# Designing an antibody against an acidic DUF4826 surface

The target, a DUF4826 family protein from Alphaproteobacteria, presents a surface crowded with aspartates and glutamates, interspersed with aromatic rings and methionines. Burying a carboxylate is costly unless something replaces the water around it, so a binder here has to supply polar partners while also covering the greasy patches in between. Every structure and outcome below is a prediction, and none rests on a binding measurement.

Target sequence: MDEDEQKFELWCDHQRQGVVDYLGRQRLAHGEVGEWPAWDVYPHAALWAVESLKRPGFVGWWAISGDDVPNDYVTCGPQRHPREALRDIGNRWLAAAVALLDGRQPEGFTLALPDALPQADLAPLLSLRGGMLLSMADDDDMWREEP

Starting antibody Fv: VH: QVQLVQSGAEVKKPGSSVKVSCKASGGSLVVPKVGWVRQAPGQGLEWVGSVLPFFDTTNYARKFQGRVTITADKSSNIAYMELTSLRFEDTAVYYCARVRKRAHSGLSKKPPTAIAVWGQGTTVTVSS VL: QSALTQPPSASGSPGQSVTISCTGTYNNGRYHNSVSWYQQHAGKVPKLMIFEDSKRPSGVPDRFSGSKSGNTASLTVSGLQAEDEADYYCSSYRHSENVFVFGGGTKLTVL

The predicted pose of the binder on its target:
Amino acid sequence: MDEDEQKFELWCDHQRQGVVDYLGRQRLAHGEVGEWPAWDVYPHAALWAVESLKRPGFVGWWAISGDDVPNDYVTCGPQRHPREALRDIGNRWLAAAVALLDGRQPEGFTLALPDALPQADLAPLLSLRGGMLLSMADDDDMWREEP
Amino acid sequence: QVQLVQSGAEVKKPGSSVKVSCKASGGSLVVPKVGWVRQAPGQGLEWVGSVLPFFDTTNYARKFQGRVTITADKSSNIAYMELTSLRFEDTAVYYCARVRKRAHSGLSKKPPTAIAVWGQGTTVTVSS
Amino acid sequence: QSALTQPPSASGSPGQSVTISCTGTYNNGRYHNSVSWYQQHAGKVPKLMIFEDSKRPSGVPDRFSGSKSGNTASLTVSGLQAEDEADYYCSSYRHSENVFVFGGGTKLTVL
């Protein structure tokens, strides 16, 4: 009775649709968003593979969603791996936090806040969550193929 | 490369409490989360609970809710499990565990989750 | 919470194969959880033998194999050796509660 993975499945469906809608608002021409997250810390954050139209079946971008992070996306880098994406997103968010604290607008800003996140907390949020993504990307043991 | 070293064995009376520590070396204990598993003598493995330090989120098995507190100190790389109102049936070996979520690089599959690293165990004996 | 069900014991002679079942794994046709298997000798910490249903970590002999079909995972130990005598646990992670569920364990005896 507490075996109900349907909460996770429904959350994934909702988050995936949110990613599709967000990428549409960003005017990104893309193929399929993966059915399941490529990486997650449910329900706080998830990373989604986004298919390239130019190379069907291949990842063109990585998108981030979740209950405690803004939406964002990055181009799939040469390593074609979620670790690289977490680092790229984390670095962008830390740079954005620095710019905002300096009273500047961040460059190349693709980030969209979910409705549940207060606008006034943006720079501290980006610093905290960007740092988290980098800490995870920097942990070599987390990314080994074998436990 | 990550190693987990736990505090030493404890003998406690019923009604008292115990706090077990778990220190990591060679990597972060708290990324993404820390869990605890126990094993009573002659019995199987049983999940106690976990903490996600980056989000201040704890999850406790229902059996332990109200009696267990799991914390982690990111700066010292130490996690703690405190169990209160000890009973005889709480006699067990308590293991800390580093939980790893694998990622997939393609379009199709969700990441699996496994316990990657176990501590050596801490024996807690509850006797009068 | 959902139970993973294992036989309490299994046995075989040296050189034989033994399969330990783990039933009740989550699978609704669209979504399924991966399964891990742990070996535990008396007085020792559990050791991961199989992850992601069928993969072996480095250092685990290839006579240990895992499979999953429907709601049942299986661990097969072929070419049994005396050192294989241990308790074996299946485990799965449930995302909705952020918990690990363990099977009750199977005591493998090598005759």
């Amino acid at each position: 009775m507490d075996e109900d993975e349907q909460k996770f499945e429904l959350w994934c469906d909702h988050q995936r649709q949110g990613v599709v809608d967000y990428l549409g608002r960003q005017r990104l021409a893309h193929g399929e968003v993966g059915e399941w997250p490529a990486w997650d810390v449910y329900p706080h954050a998830a990373l989604w593979a986004v298919e390239s139209l130019k190379r069907p079946g291949f990842v063109g971008w990585w998108a981030i969603s979740g209950d405690d992070v803004p939406n964002d996306y990055v181009t799939c880098g040469p390593q074609r791996h979620p670790r690289e994406a977490l680092r790229d997103i984390g670095n962008r968010w830390l740079a954005a936090a620095v710019a905002l604290l300096d009273g500047r607008q961040p460059e190349g800003f693709t980030l969209a806040l979910p409705d549940a996140l207060p606008q006034a907390d943006l720079a501290p949020l980006l610093s905290l969550r960007g740092g988290m993504l980098l800490s995870m990307a920097d942990d070599d043991d987390m990314w080994r193929e074998e436990p | 490369q990550v190693q987990l070293v736990q505090s030493g064995a404890e003998v406690k009376k019923p009604g008292s409490s115990v706090k077990v520590s778990c220190k990591a070396s060679g990597g972060s204990l708290v990324v993404p989360k820390v869990g605890w598993v126990r094993q009573a003598p002659g019995q199987g493995l049983e999940w106690v609970g976990s903490v996600l330090p980056f989000f201040d989120t704890t999850n406790y098995a229902r059996k332990f809710q109200g009696r267990v507190t799991i914390t982690a100190d990111k700066s010292s790389n130490i996690a703690y499990m405190e169990l209160t109102s000890l009973r005889f049936e709480d006699t067990a070996v308590y293991y800390c565990a580093r939980v790893r979520k694998r990622a997939h690089s393609g379009l199709s599959k969700k990441p699996p989750t496994a316990i990657a690293v176990w501590g050596q165990g801490t024996t807690v004996t509850v006797s009068s | 919470q959902s139970a993973l069900t294992q036989p309490p014991s299994a046995s075989g002679s040296p050189g034989q194969s033994v399969t330990i079942s783990c039933t009740g794994t989550y699978n609704n046709g669209r979504y399924h959880n991966s399964v891990s298997w742990y070996q535990q000798h008396a007085g020792k910490v559990p050791k991961l033998m199989i992850f992601e249903d069928s993969k072996r970590p480095s250092g685990v002999p290839d006579r240990f194999s895992g499979s999953k079909s429907g709601n049942t995972a299986s661990l097969t130990v072929s070419g049994l050796q005396a050192e294989d005598e241990a308790d074996y646990y299946c485990s799965s992670y449930r995302h909705s509660e952020n918990v690990f569920v363990f099977g009750g364990g199977t005591k493998l005896t090598v005759l």

The prefixes H: and L: mark the antibody's heavy and light chains, and residues without a prefix belong to the target. Numbering runs sequentially along each chain rather than following an antibody scheme. Each mutant is built on, and compared with, the best design so far, called the template.

Mutant 1. The changes are K to H at position H:101, in CDR-H3, and R to N at position L:30, in CDR-L1. The lysine forms a salt bridge with D40, while the arginine pairs with D13 and E35 and lies against W36. The mutant ranks about the same, so the starting design remains the template. H:H101 hydrogen bonds to the D40 backbone, and L:N30 only grazes E35 and W36. The original salt bridges appear dispensable.

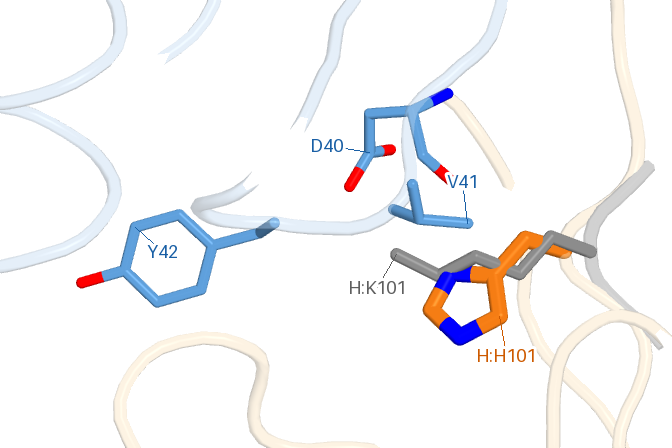
K to H at position H:101 beside D40, V41 and Y42, with the old side chain in gray, the new one in orange and target residues in blue. In every panel, a dashed line is a polar contact in that particular model; the text counts only contacts that most of the models share.

Mutant 2. CDR-L3 takes S to D at position L:96 and E to R at position L:97. The serine hydrogen bonds to E5 and the backbones of D4 and F8, while the glutamate hardly reaches D2 and D4. This pair ranks worse. L:D96 still bonds to the backbone but brings a negative charge close to D4, against which L:R97 now rests. Repulsion is plausible, though either change could be responsible.

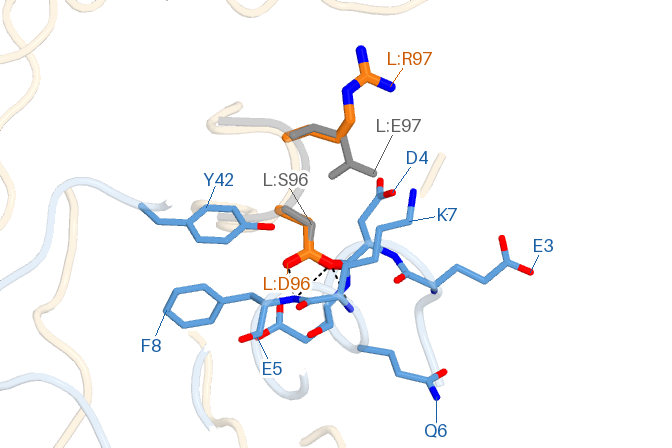
S to D at position L:96 and E to R at position L:97, with D4, E5, K7 and F8.

Mutant 3. R to L at position L:30 replaces the partner of D13, E35 and W36, and R to T at position L:94 replaces a CDR-L3 residue lying against E3. The result ranks worse. The leucine finds no lasting contact, the threonine touches D4, and several CDR-H3 contacts shift. Removing two positive charges near an acidic surface may cost more than the milder exchanges of mutant 1.

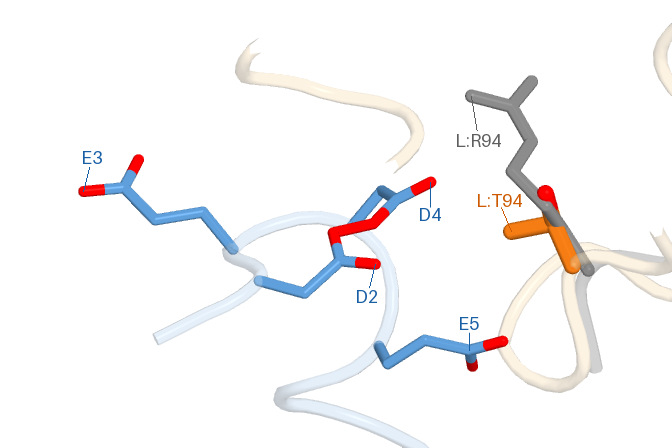
R to T at position L:94, beside the target stretch from D2 to E5.

Mutant 4. Within CDR-H3, R to K at position H:102 accompanies P to F at position H:111. The arginine forms a salt bridge and a backbone hydrogen bond with E145, and the proline sits against A38 and W39. The ranking is essentially unchanged. H:K102 keeps the salt bridge, and H:F111 meets F8, W36 and P37. H:L107 loses touch with E51 and G57, which may offset the new aromatic packing.

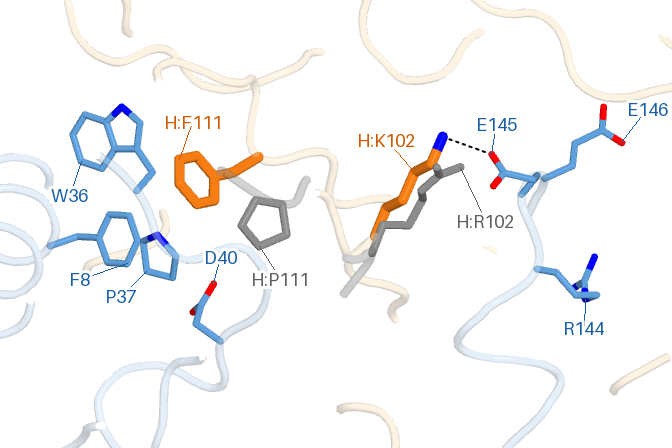
P to F at position H:111 and R to K at position H:102, with F8, W36, P37 and E145.

Mutant 5. Here F to Y at position H:55, in CDR-H2, joins S to E at position L:96. The phenylalanine nestles among V41, H44, D68, R129 and M132, and the serine bonds to the target's N-terminal helix. The mutant ranks far worse. It cannot be placed reliably on the target, so its contacts are unknown. An extra hydroxyl may crowd the phenylalanine's pocket, or the glutamate may be repelled by D4 and E5.

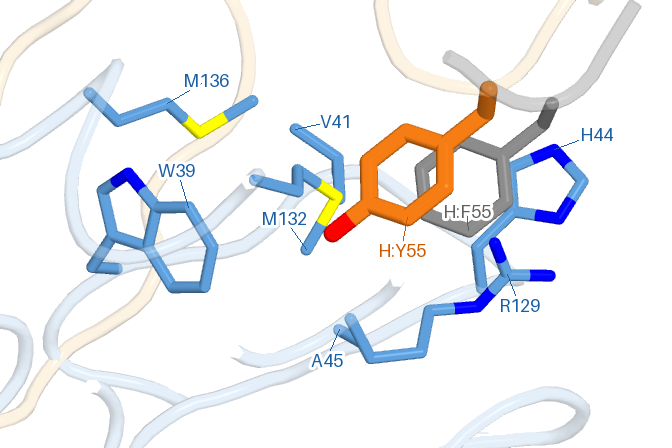
F to Y at position H:55, overlaid on the template's pose among V41, H44, R129 and M132.

Mutant 6. The changes are K to R at position H:109, which skims W36, P37 and A38, and P to K at position L:57, a CDR-L2 site at the edge of E146. The design ranks level with the template. H:R109 stays peripheral, while L:K57 hydrogen bonds to the backbone of P147. A bond to the target's very last residue may be worth little by itself.

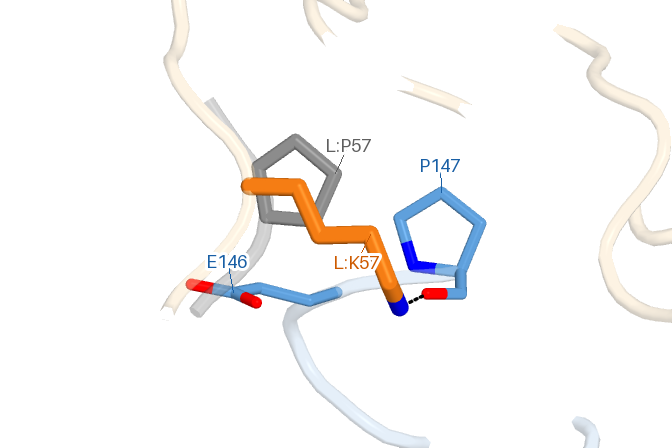
P to K at position L:57, next to E146 and P147.

Mutant 7. H to W at position H:104 comes with Y to H at position L:26. The histidine pairs with A38 backbone to backbone, while the tyrosine leans on E5 and hydrogen bonds to E9. The ranking holds steady. H:W104 keeps the A38 bond, as expected for an interaction that uses no side chain. L:H26 merely brushes D2, but new bonds from L:Y31 to E9 and from L:H95 to E5 may compensate.

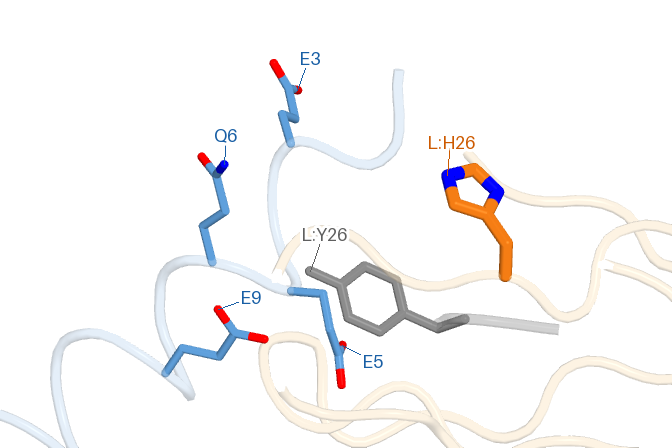
Y to H at position L:26, with E3, E5, Q6 and E9.

Mutant 8. Two serines each gain a methyl group, through S to T at position H:28 and S to T at position H:105. The first is on the fringe of D139, and the second rests on H81. This mutant also ranks about the same. Both threonines reproduce the serines' contacts, suggesting that the methyls fit but find little to do.

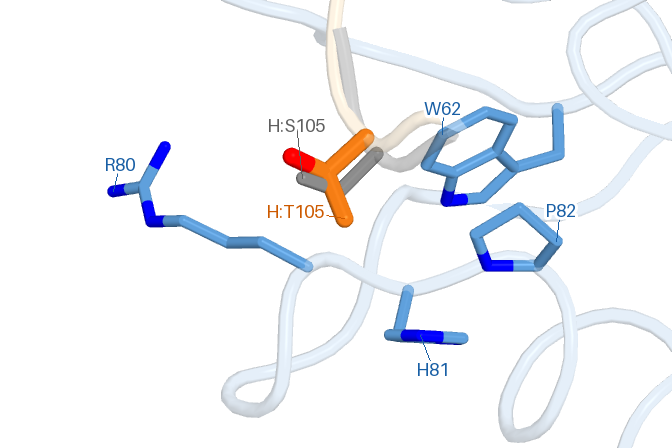
S to T at position H:105, near W62, R80, H81 and P82.

Mutant 9. R to N at position L:30 is now paired with E to R at position L:97. The original arginine engages D13, E35 and W36, whereas the glutamate scarcely meets D2 and D4. The combination ranks worse. L:N30 has no stable contact, and although L:R97 forms a salt bridge with D4, CDR-H3 loses contacts with H81, E51 and G57. Since the asparagine is tolerated in mutant 1, suspicion falls on L:R97, shared with mutant 2, though it is not isolated.

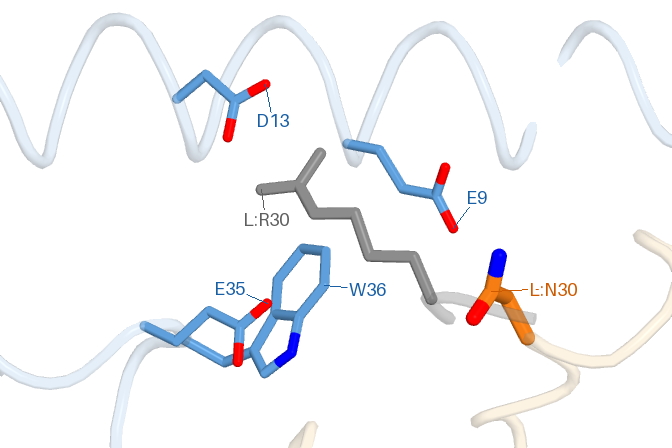
R to N at position L:30, with E9, D13, E35 and W36.

Mutant 10. CDR-H2 receives F to Y at position H:55 and T to V at position H:57. The ring occupies the pocket between H44 and M132, and the threonine hydrogen bonds to H44. The design ranks far worse, and no dependable binding geometry emerges. Valine cannot make the threonine's bond, but the tyrosine is the common factor with mutant 5. The pocket probably cannot accommodate its hydroxyl.

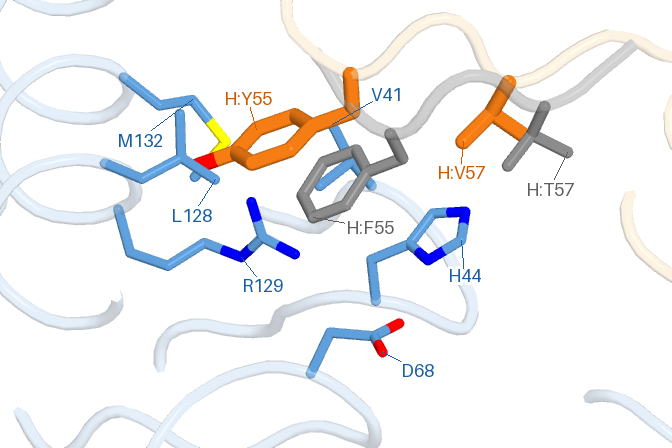
F to Y at position H:55 and T to V at position H:57, overlaid on the template's pose near H44, D68, R129 and M132.

Mutant 11. F to M at position H:54 replaces a ring lying on M132 and S135, and G to I at position H:106 adds bulk where glycine faintly contacts A49 and V59. There is no real change in rank. H:M54 retains M132, while H:I106 makes no persistent contact. A flexible hydrophobic side chain seems an adequate substitute at H:54.

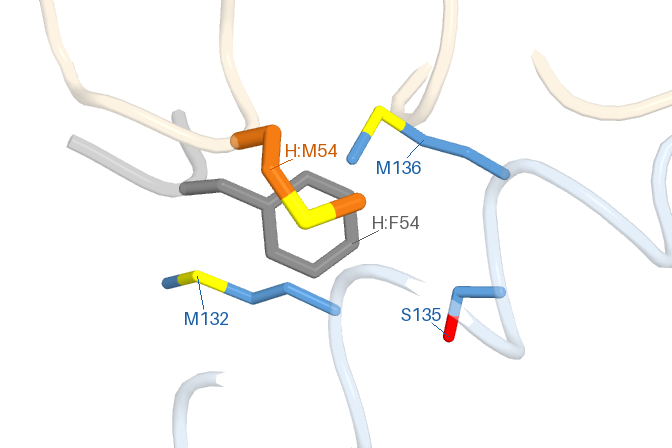
F to M at position H:54, beside M132, S135 and M136.

Mutant 12. The changes are K to R at position H:110, where the lysine lies against W36, and P to R at position L:57, where the proline just reaches E146. This mutant ranks better and becomes the template, carrying both arginines forward. H:R110 stays on W36, L:R57 hydrogen bonds to the P147 backbone, and H:T57 adds packing against H44. A flat guanidinium group may suit the tryptophan ring better than an amine does. Lysine makes the same P147 bond in mutant 6 without benefit, which hints at a role for H:R110, but the two contributions cannot be separated.

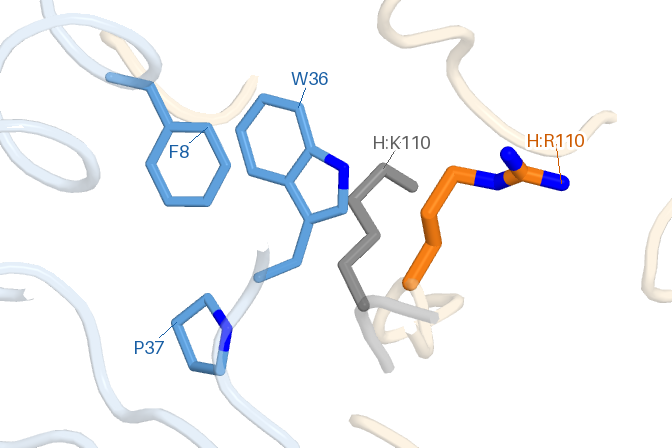
K to R at position H:110, with F8, W36 and P37.

Mutant 13. F to Q at position L:51 alters a framework residue that covers E146 and P147, and S to H at position L:96 alters the serine bonded to the backbones of D4, E5 and F8. The pair ranks worse than the new template. L:Q51 hydrogen bonds to E146, while L:H96 contacts D4, K7 and Y42 and gives up the bonds to E5 and F8. Either the lost aromatic packing or a poorer fit at the helix could explain the drop.

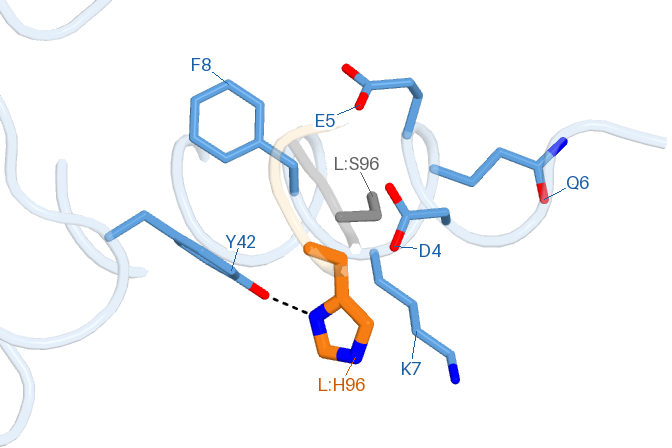
S to H at position L:96, with D4, E5, K7, F8 and Y42.

Mutant 14. V to I at position H:31, in CDR-H1, is combined with K to R at position H:101. The valine touches M136, and the lysine pairs with D40. The outcome is a worse rank. H:I31 reaches S135 as well as M136, and H:R101 preserves the salt bridge. Nothing is visibly lost, so the contacts do not explain this result.

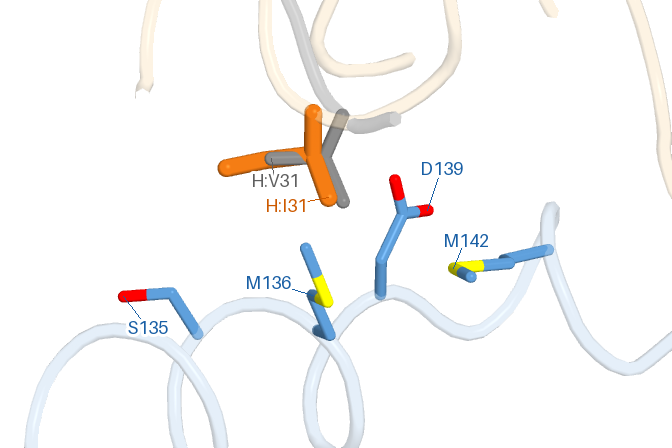
V to I at position H:31, near S135, M136, D139 and M142.

Mutant 15. R to G at position H:100 comes with N to Q at position L:98. The arginine lies on M142 and hydrogen bonds to the backbones of R144 and E146, despite R144's own positive charge. The asparagine makes only glancing contact with Y42. The mutant ranks worse. H:G100 has no consistent contact, while L:Q98 settles against Y42. Releasing the target's C-terminal tail probably outweighs any relief from charge repulsion, and glycine may also loosen the loop.

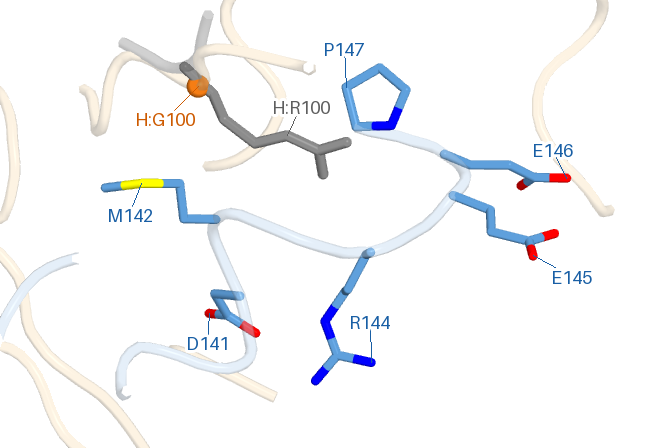
R to G at position H:100, with M142, R144, E146 and P147.

Mutant 16. The changes are P to Y at position H:32, in CDR-H1, and L to F at position H:107, in CDR-H3. The proline hardly meets V41 and M142, and the leucine sits on A49, E51 and G57. The design ranks better, and both changes enter the template. H:Y32 lies against D139 and M142, hydrogen bonding to the former and to the backbone of the latter, while H:R98 loses its salt bridge with D139. H:F107 spreads across G34, A49, V50, E51, F58 and V59. Both rings seem to fill underused space, and either or both may account for the gain.

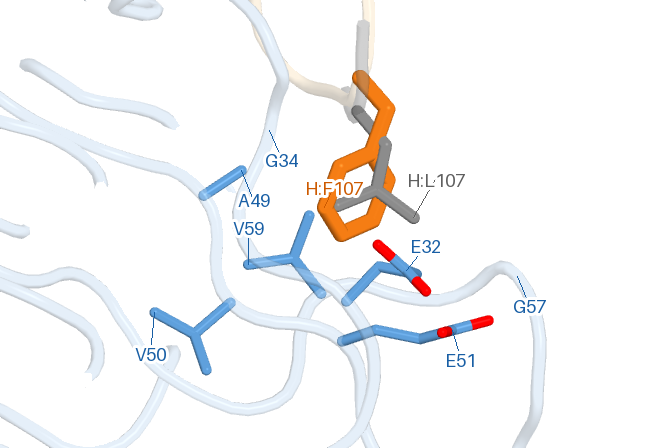
L to F at position H:107, among G34, A49, V50, E51 and V59.

Mutant 17. K to R at position H:101, the partner of D40, is paired with N to Q at position L:98, at the margin of Y42. It ranks about the same, and the template stands. H:R101 keeps the salt bridge, and L:Q98 rests on Y42. Their apparent neutrality points to H:I31 and H:G100 as the liabilities in mutants 14 and 15, although the template differs here.

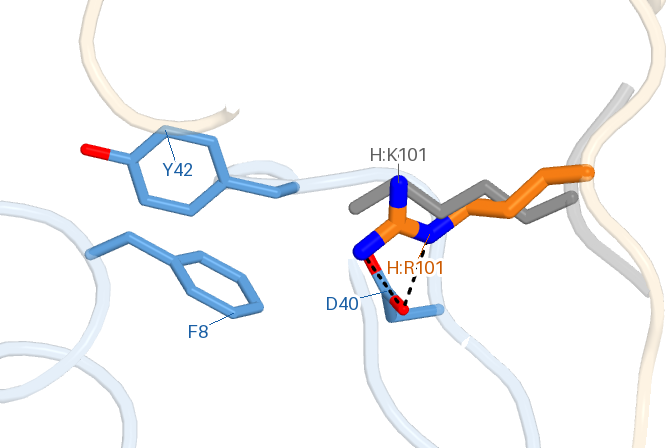
K to R at position H:101, with F8, D40 and Y42.

The best design overall is mutant 16, which ranks far better than the start and has a confidently predicted interface. It carries P to Y at position H:32, L to F at position H:107, K to R at position H:110 and P to R at position L:57.

Final sequence: VH: QVQLVQSGAEVKKPGSSVKVSCKASGGSLVVYKVGWVRQAPGQGLEWVGSVLPFFDTTNYARKFQGRVTITADKSSNIAYMELTSLRFEDTAVYYCARVRKRAHSGFSKRPPTAIAVWGQGTTVTVSS VL: QSALTQPPSASGSPGQSVTISCTGTYNNGRYHNSVSWYQQHAGKVPKLMIFEDSKRRSGVPDRFSGSKSGNTASLTVSGLQAEDEADYYCSSYRHSENVFVFGGGTKLTVL

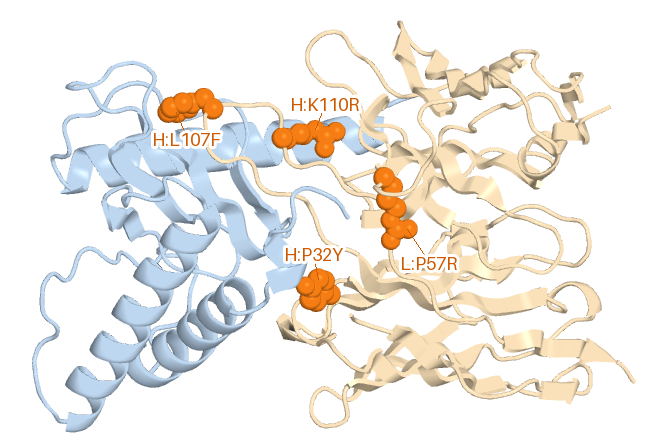
The whole final complex, with the target in pale blue, the binder in pale orange and side chains that differ from the start as orange spheres.

The predictions favor a binder that lays broad side chains over this target's nonpolar patches and offers hydrogen bonds to its acids and exposed backbone. That means phenylalanine at H:55 between H44 and M132, phenylalanine at H:107 over A49 and V59, tyrosine at H:32 beside D139 and M142, and arginine at H:110 against W36. Arginine at L:57 accompanies one gain, although its P147 bond does not persist in the final model. At the target's two ends, the predictions favor keeping arginine at H:100 to hold the C-terminal backbone and a small serine at L:96 against the N-terminal helix. There appears to be more freedom at H:54, H:101, H:102, H:104 and H:105.

The predictions argue most strongly against tyrosine at H:55. They also disfavor acidic or bulky residues at L:96 and, more tentatively, glycine at H:100, isoleucine at H:31 and arginine at L:97, all inferred from paired changes. Even on so acidic a target, a new salt bridge does not guarantee better predicted binding, and fit appears to matter at least as much as charge.